# Reading an antibody interface on RSPRY1

The target is human RING finger and SPRY domain-containing protein 1 (RSPRY1). The site spans strand and loop residues plus one helical position, and the binder is an antibody Fv with heavy (HC) and light (LC) chains.

Target sequence: LFLKEGRQLTYEKVNLSSIRAMLNSNDVSEYLKISPHGLEARCDASSFESVRCTFCVDAGVWYYEVTVVTSGVMQIGWATRDSKFLNHEGYGIGDDEYSCAYDGCRQLIWYNARSKPHIHPCWKEGDTVGFLLDLNEKQMIFFLNGNQLPPEKQVFSSTVSGFFAAASFMSYQQCEFNFGAKPF

Starting design: VH: QVQLQESGPGLVKPSQTLSLTCSFSGFSLSTDGVYVGWIRQPSGKGLEWLAHINEEDWTYYNPSLKSRLTISKDTSKNQVSLKITSVTAADTAVYFCARSPYYGYWFDSWGQGTLVTVSS VL: DIQMTQSTSSLSASVGDRVTITCRASISITSFLNWYQQKPGKAVKLLIYWASRLESGVPSRFSGSGSGTDYTLTISSLQQEDFATYFCQQSFDEPYTFGQGTKLEIK

Computed backbone of the complex, before any changes:
């Protein structure tokens, strides 16, 4: 799960045999269901349920993708360890100063519980959403089916720690993560 | 009717702090997505974006000038202010304030500008 | 910083001419590109936003096009009031830089 900058975007596969890159069943809010392989999550509750992945990155350029399984409200992006899951209060990833998230249902970018619109169309089942974290330039970049948005930088003003891939799910929402096991 | 008007000192000595105020009417910073920002233009030269701010104090600064810039707002007075510290002759310019109706992505209404000259 | 280049600093044309002003970004800015008009003694006026969207109250003879790195402003039938300097501006990444301007002079 590694991007190496060049004249065009390229990536190197990281050997993850000693680190299983997946959703962390020990870092998840109460009612989120995680698949046995750790790459799919689904909310079956009325609360806004959240998860972080198993690895924390603090240097370099990192990329992962999500396949949209259901097209409803999810907030998917990056969070530090300091981001708190306030699932009973309706707060998810992007709703504090330690996280930033893409919402493809409502066409919003979330940071610090505030939003701004983005230009991508609403996501649909089968869409691929890309999540780039550039810790060298201190920016986050979101893609919908390869189409890039402007960089997001505000989350770096309050953070000095590493980031996890992270997501929050409204009731009955589901997506599948690709941390590099499949080609991008 | 959206209107913005800049006010400033006209003349500032080197090393002092330049303070500018934008007074506006016909809109409110409390409207979602609205920003007010500052752009300057040295004589006979191009435009340079400086900063913009919204009601929630989301602030954006030109990185090359960030250490010297402070943008602030007073929503009850419909004012946005800019301070530039440690000015030099390079800060001589016409200073414009402008409104963005949409998250800082374009500026649809501009003031007439105010000339600030930095001279000993 | 993203550099915005307007290759022509000055352009002369006659009333009624079709005029095209170009702007090139140093990286792809994915249509986050605006056009402004500046006349001496007047407030700067937004003409085109988001590469191709016409601002309200701007005459339909103005249009914008382009994508990626290359953008154009077109005036389909030049009028006397179009004597001005035209600036492009990218709003993709900080700092939100402007081109150096193209001065349009009417013969």
């Amino acid at each position: 799960l590694f991007l190496k900058e060049g004249r065009q975007l390229t990536y190197e596969k990281v050997n993850l045999s000693s680190i299983r890159a997946m959703l962390n069943s020990n870092d998840v809010s109460e009612y989120l269901k995680i698949s046995p392989h750790g790459l799919e999550a689904r909310c079956d509750a009325s609360s806004f349920e959240s998860v972080r992945c198993t690895f924390c990155v603090d240097a370099g350029v990192w990329y992962y993708e999500v396949t949209v399984v259901t097209s409803g409200v999810m907030q998917i992006g990056w969070a530090t360890r300091d981001s708190k899951f306030l699932n009973h209060e309706g707060y998810g990833i992007g709703d504090d100063e330690y996280s930033c998230a893409y919402d493809g249902c409502r066409q919003l970018i979330w940071y610090n519980a505030r939003s701004k619109p983005h230009i991508h169309p609403c996501w649909k089942e089968g869409d691929t959403v890309g999540f780039l974290l550039d810790l060298n330039e201190k920016q986050m970049i979101f893609f919908l089916n390869g189409n890039q948005l402007p960089p997001e930088k505000q989350v770096f003003s309050s953070t000095v720690s590493g980031f996890f891939a992270a997501a929050s799910f409204m009731s009955y929402q589901q997506c599948e993560f690709n941390f590099g096991a499949k080609p991008f | 009717q959206v209107q913005l008007q800049e006010s400033g000192p006209g003349l500032v000595k080197p090393s002092q702090t330049l303070s500018l105020t934008c007074s506006f009417s016909g809109f409110s910073l409390s409207t979602d997505g609205v920003y007010v920002g500052w752009i300057r233009q040295p004589s006979g030269k191009g435009l340079e974006w400086l900063a913009h701010i919204n009601e929630e104090d989301w602030t954006y600064y030109n990185p090359s000038l960030k250490s010297r810039l402070t943008i602030s707002k007073d929503t009850s007075k419909n004012q946005v202010s800019l301070k530039i510290t440690s000015v030099t002759a390079a800060d001589t310019a016409v200073y414009f304030c402008a409104r963005s109706p949409y998250y800082g992505y374009w500026f649809d209404s501009w003031g007439q500008g105010t000339l600030v000259t930095v001279s000993s | 910083d993203i550099q915005m280049t307007q290759s022509t600093s000055s352009l002369s044309a006659s009333v009624g001419d079709r005029v095209t002003i170009t702007c090139r970004a140093s990286i792809s800015i994915t249509s986050f590109l605006n056009w402004y008009q500046q006349k001496p003694g007047k407030a700067v006026k937004l003409l085109i936003y988001w590469a191709s969207r016409l601002e309200s109250g701007v005459p339909s003879r103005f249009s914008g096009s382009g994508s990626g790195t290359d953008y154009t402003l077109t005036i389909s039938s030049l009028q006397q009031e179009d004597f001005a300097t035209y600036f492009c501006q990218q709003s993709f990444d900080e700092p939100y830089t402007f081109g150096q301007g193209t001065k349009l002079e009417i013969k």

All structures and binding outcomes here are computed, not measured. Numbering runs sequentially along each chain rather than following an antibody scheme. Each candidate is built from, and compared with, the working design, meaning the best so far.

## 1. LC E94N

Problem: LC Glu94 only grazes target Lys153. What is the expected binding outcome of E94N?

Solution: Probably diminished binding. The candidate has no reliable modelled placement and is dropped. Losing a negative charge near the lysine may be the cause.

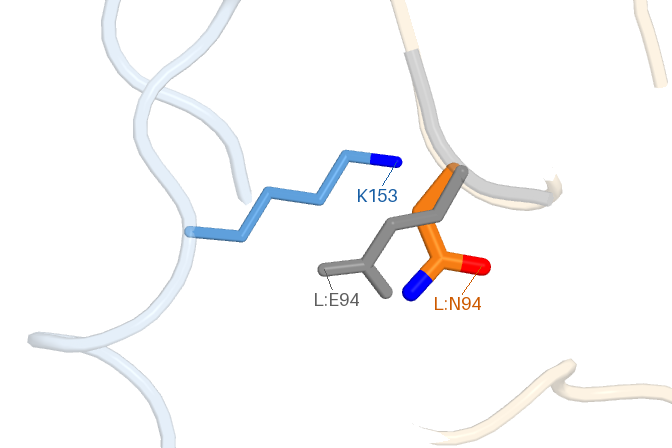
LC E94N beside target Lys153, with the old side chain gray, the new one orange and the target blue. Here and below, any dashes link polar atoms that lie close in one sampled model; some don't hold up in repeat predictions, and the text doesn't count them.

## 2. LC E94S

Problem: Serine is a smaller replacement for the same glutamate near target Lys153. Is E94S predicted to outperform the working design?

Solution: No, it underperforms, so Glu94 stays. The complex is again uncertain. Two neutral side chains faring alike suggests that charge matters here.

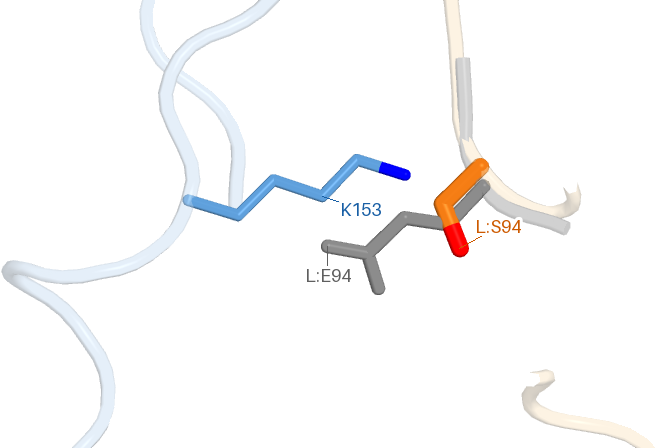
LC E94S with target Lys153.

## 3. LC F92I

Problem: LC Phe92 rests against target Gln148, Leu149 and Pro150. Would F92I hurt the binder's grip?

Solution: Yes, predicted binding weakens, and Phe92 is retained. No dependable arrangement emerges, perhaps because branched isoleucine cannot cover this loop as a flat ring does.

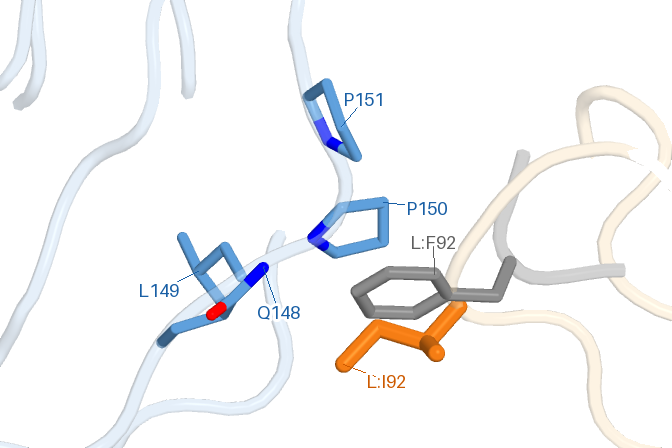
LC F92I with target Gln148, Leu149, Pro150 and Pro151.

## 4. LC E94D

Problem: What is expected of E94D, which shortens the acidic side chain skimming target Lys153?

Solution: Probably improved binding, making this the working design. LC Asp94 forms a salt bridge with that lysine. Taken with the neutral replacements, this suggests the position needs a negative charge, which aspartate places better.

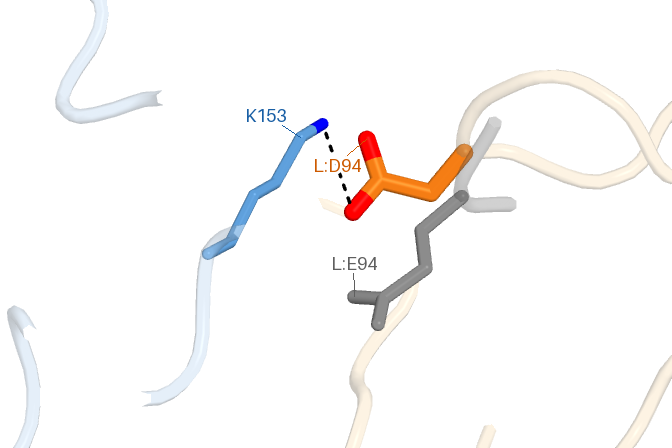
LC E94D with target Lys153.

## 5. HC N54E / LC D93L

Problem: HC Asn54 has no persistent target contact, while LC Asp93 lies against target Pro151 and pairs with Lys153. Does N54E/D93L outperform the working design?

Solution: The prediction is that it probably underperforms, so neither edit is kept. The binder sits differently, with LC Leu93 against target Ser47 and HC Glu54 still lacking a steady partner. Losing the salt bridge is a plausible cause, but neither edit is tested alone.

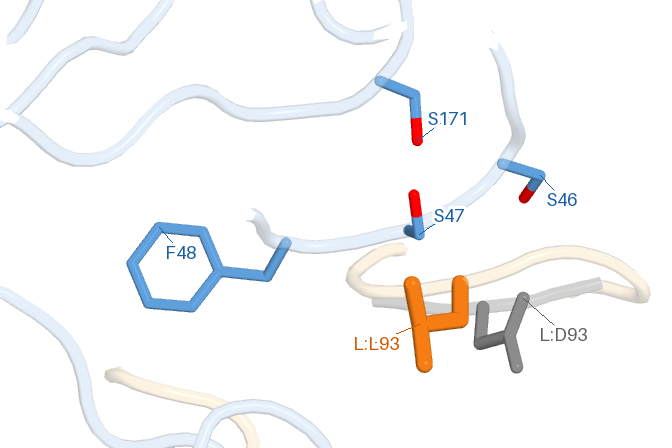
LC D93L with target Ser46, Ser47, Phe48 and Ser171, the old binder overlaid on the new pose.

## 6. HC Y103H

Problem: HC Tyr103 presses against target Lys116 and Pro117. Would Y103H loosen the binder's hold?

Solution: Yes, predicted binding is far weaker, so Tyr103 stays. The candidate cannot be placed with confidence. Histidine's smaller, more polar ring may cover the proline and the lysine's carbon chain poorly.

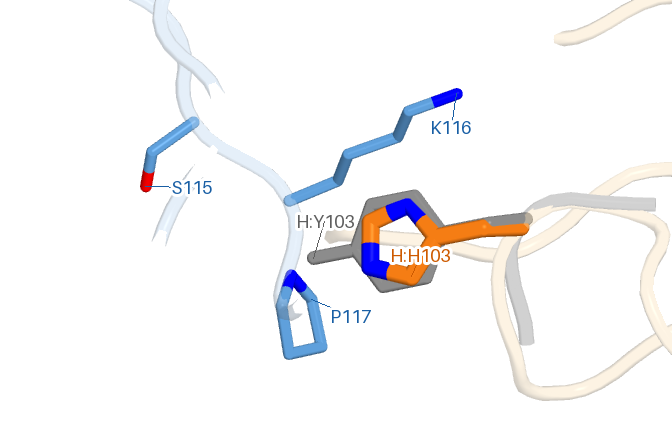
HC Y103H with target Ser115, Lys116 and Pro117.

## 7. HC E56Y

Problem: HC Glu56 lies along target Arg114 and forms a salt bridge with it. What is the expected outcome of E56Y?

Solution: Probably stronger binding, and the edit carries forward. HC Tyr56 packs against the arginine and hydrogen-bonds to it, while HC Tyr105 picks up a hydrogen bond to target Lys116. Together these may outweigh the lost charge pair.

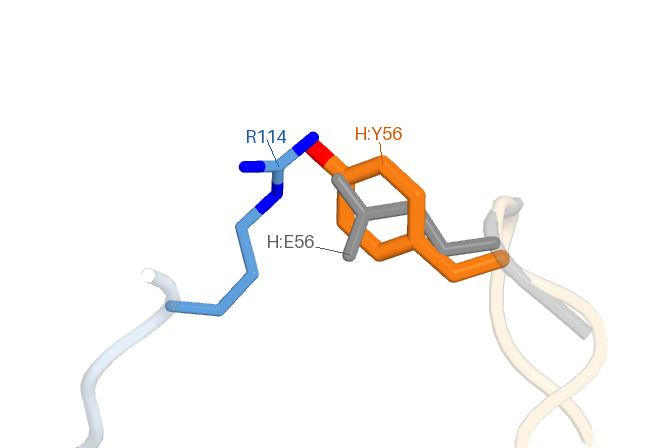
HC E56Y with target Arg114.

## 8. HC Y60H

Problem: In the working design, HC Tyr60 just brushes target Gln154. Is it fair to expect Y60H to do better?

Solution: No, predicted performance is on par, and Tyr60 remains. Histidine makes equally light contact, and LC Asp94 adds packing against target Lys153. HC position 60 appears peripheral.

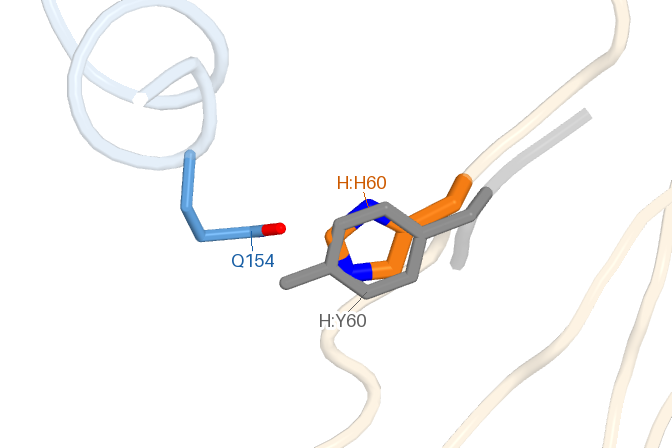
HC Y60H with target Gln154.

## 9. LC F32V

Problem: LC Phe32 sits against target Ile119 and Pro150. Would F32V hurt the grip?

Solution: Yes, modelled binding weakens, and the edit is set aside. Valine scarcely reaches either residue, and HC Tyr105 loses its hydrogen bond to target Lys116. Spanning these two loop residues seems to take a larger side chain.

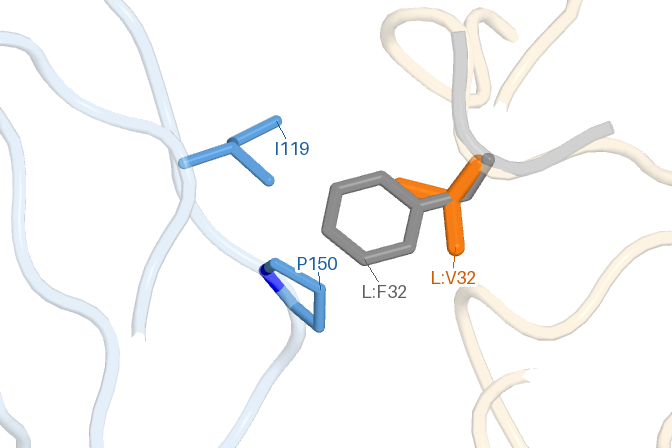
LC F32V with target Ile119 and Pro150.

## 10. HC W58S / LC T30M

Problem: HC Trp58 contacts target Tyr111, Arg114 and Gln154, while LC Thr30 grazes target Ile119 and Gln148. What is expected of W58S/T30M?

Solution: Probably unchanged binding, so the working design stands. HC Ser58 only brushes target Gln154, LC Met30 remains marginal, and HC Tyr105 loses its bond to target Lys116. The contacts do not explain why this costs so little. The tryptophan may be dispensable, or the edits may offset each other.

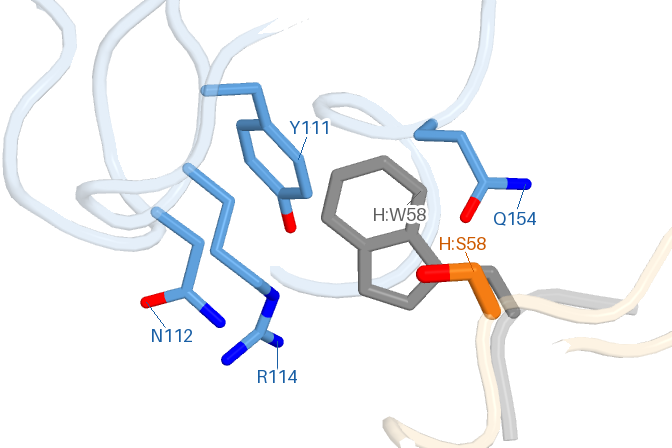
HC W58S with target Tyr111, Asn112, Arg114 and Gln154.

## 11. HC E55W / LC F32H

Problem: HC Glu55 has no steady partner on the target, and LC Phe32 covers target Ile119 and Pro150. Is E55W/F32H predicted to outperform the working design?

Solution: Yes, and both edits are kept. LC His32 preserves the packing, while HC Trp55 makes no lasting target contact. HC Tyr105 switches its hydrogen bond from target Lys116 to the backbone of Pro117, and LC Thr30 gains one to the backbone of target Gln148. A subtly better fit may be responsible, but neither edit can be credited alone.

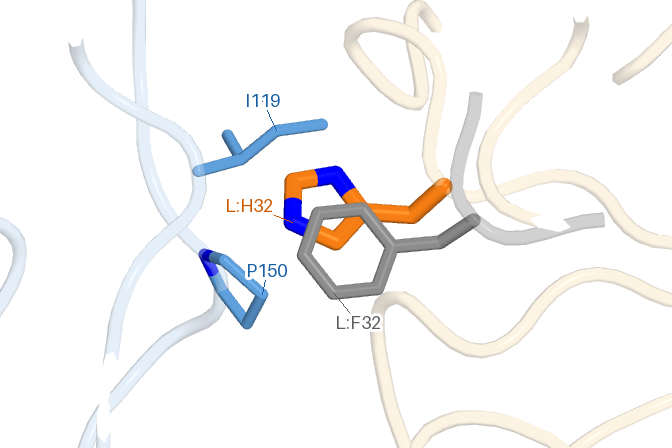
LC F32H with target Ile119 and Pro150.

## 12. LC S31Y/F92Q

Problem: LC Ser31 lightly touches target Ile119, and LC Phe92 lies across target Gln148 through Pro151. Would S31Y/F92Q weaken the hold?

Solution: Yes, predicted binding falls sharply, and both edits are discarded. No trustworthy placement is found. Loss of the Phe92 ring is a likely contributor, given F92I, though crowding by LC Tyr31 is also possible.

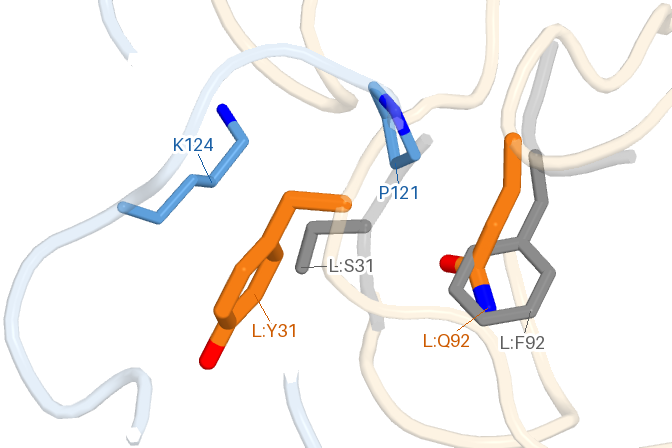
LC S31Y/F92Q with target Pro121 and Lys124, the old binder overlaid on the new pose.

## 13. HC Y56D

Problem: HC Tyr56 leans on target Arg114. What is the expected outcome of Y56D?

Solution: Probably little change, so Tyr56 stays. Aspartate keeps the contact and adds a salt bridge. LC Asp1 gains a backbone hydrogen bond to target Arg7, while HC Trp58 loses its packing on target Arg114. The arginine seems to accept a ring or a short acid; the contacts do not settle why glutamate does less well.

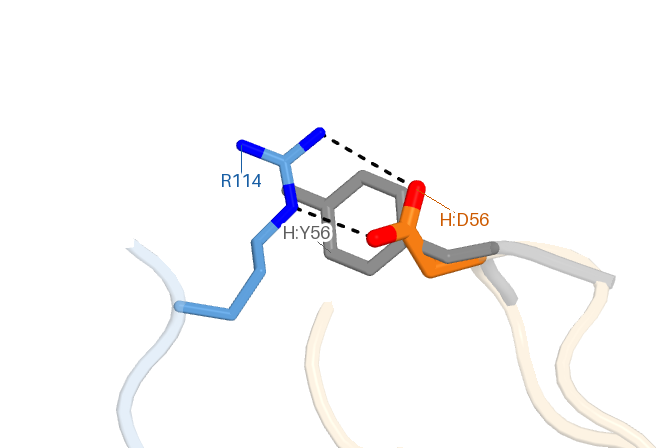
HC Y56D with target Arg114.

## 14. LC H32Y

Problem: LC His32 rests on target Ile119 and Pro150. Does H32Y outperform the working design?

Solution: Yes, predicted binding improves slightly, and the edit is adopted. LC Tyr32 keeps both contacts, reaches target Leu149 and hydrogen-bonds to the backbone of target Ile119. HC Tyr105 also settles against target Pro117. The longer, hydroxyl-tipped side chain plausibly explains the small gain.

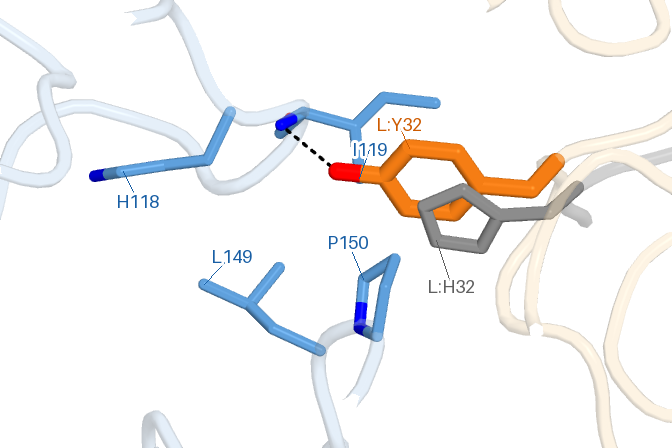
LC H32Y with target His118, Ile119, Leu149 and Pro150.

## What this target wants

Candidate 14 is the best overall. It carries HC E55W/E56Y and LC F32Y/E94D, and its confidently modelled interface is predicted to bind far better than the start.

Final design: VH: QVQLQESGPGLVKPSQTLSLTCSFSGFSLSTDGVYVGWIRQPSGKGLEWLAHINWYDWTYYNPSLKSRLTISKDTSKNQVSLKITSVTAADTAVYFCARSPYYGYWFDSWGQGTLVTVSS VL: DIQMTQSTSSLSASVGDRVTITCRASISITSYLNWYQQKPGKAVKLLIYWASRLESGVPSRFSGSGSGTDYTLTISSLQQEDFATYFCQQSFDDPYTFGQGTKLEIK

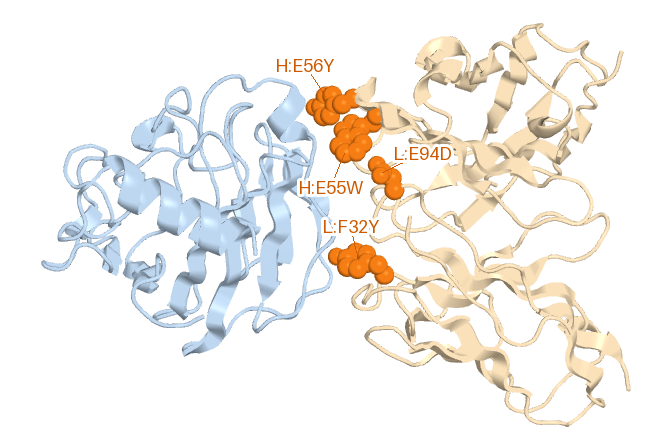
The whole final complex, with the target pale blue, the binder pale orange and side chains that differ from the start as orange spheres.

The predictions favor aromatic rings over the target's proline-containing patches: phenylalanine at LC 92 along target Gln148 to Pro151, tyrosine at HC 103 on target Lys116 and Pro117, and a ring at LC 32, with a slight preference for tyrosine over histidine, on target Ile119 and Pro150. They also favor aspartate facing target Lys153 at LC 94, and probably at LC 93. Target Arg114 is served about equally by tyrosine or aspartate at HC 56.

HC 60, and possibly HC 58, look more tolerant. The edits the predictions argue against are those that neutralize the acids near target Lys153, remove the ring at LC 32 or LC 92, or shrink HC Tyr103 to histidine.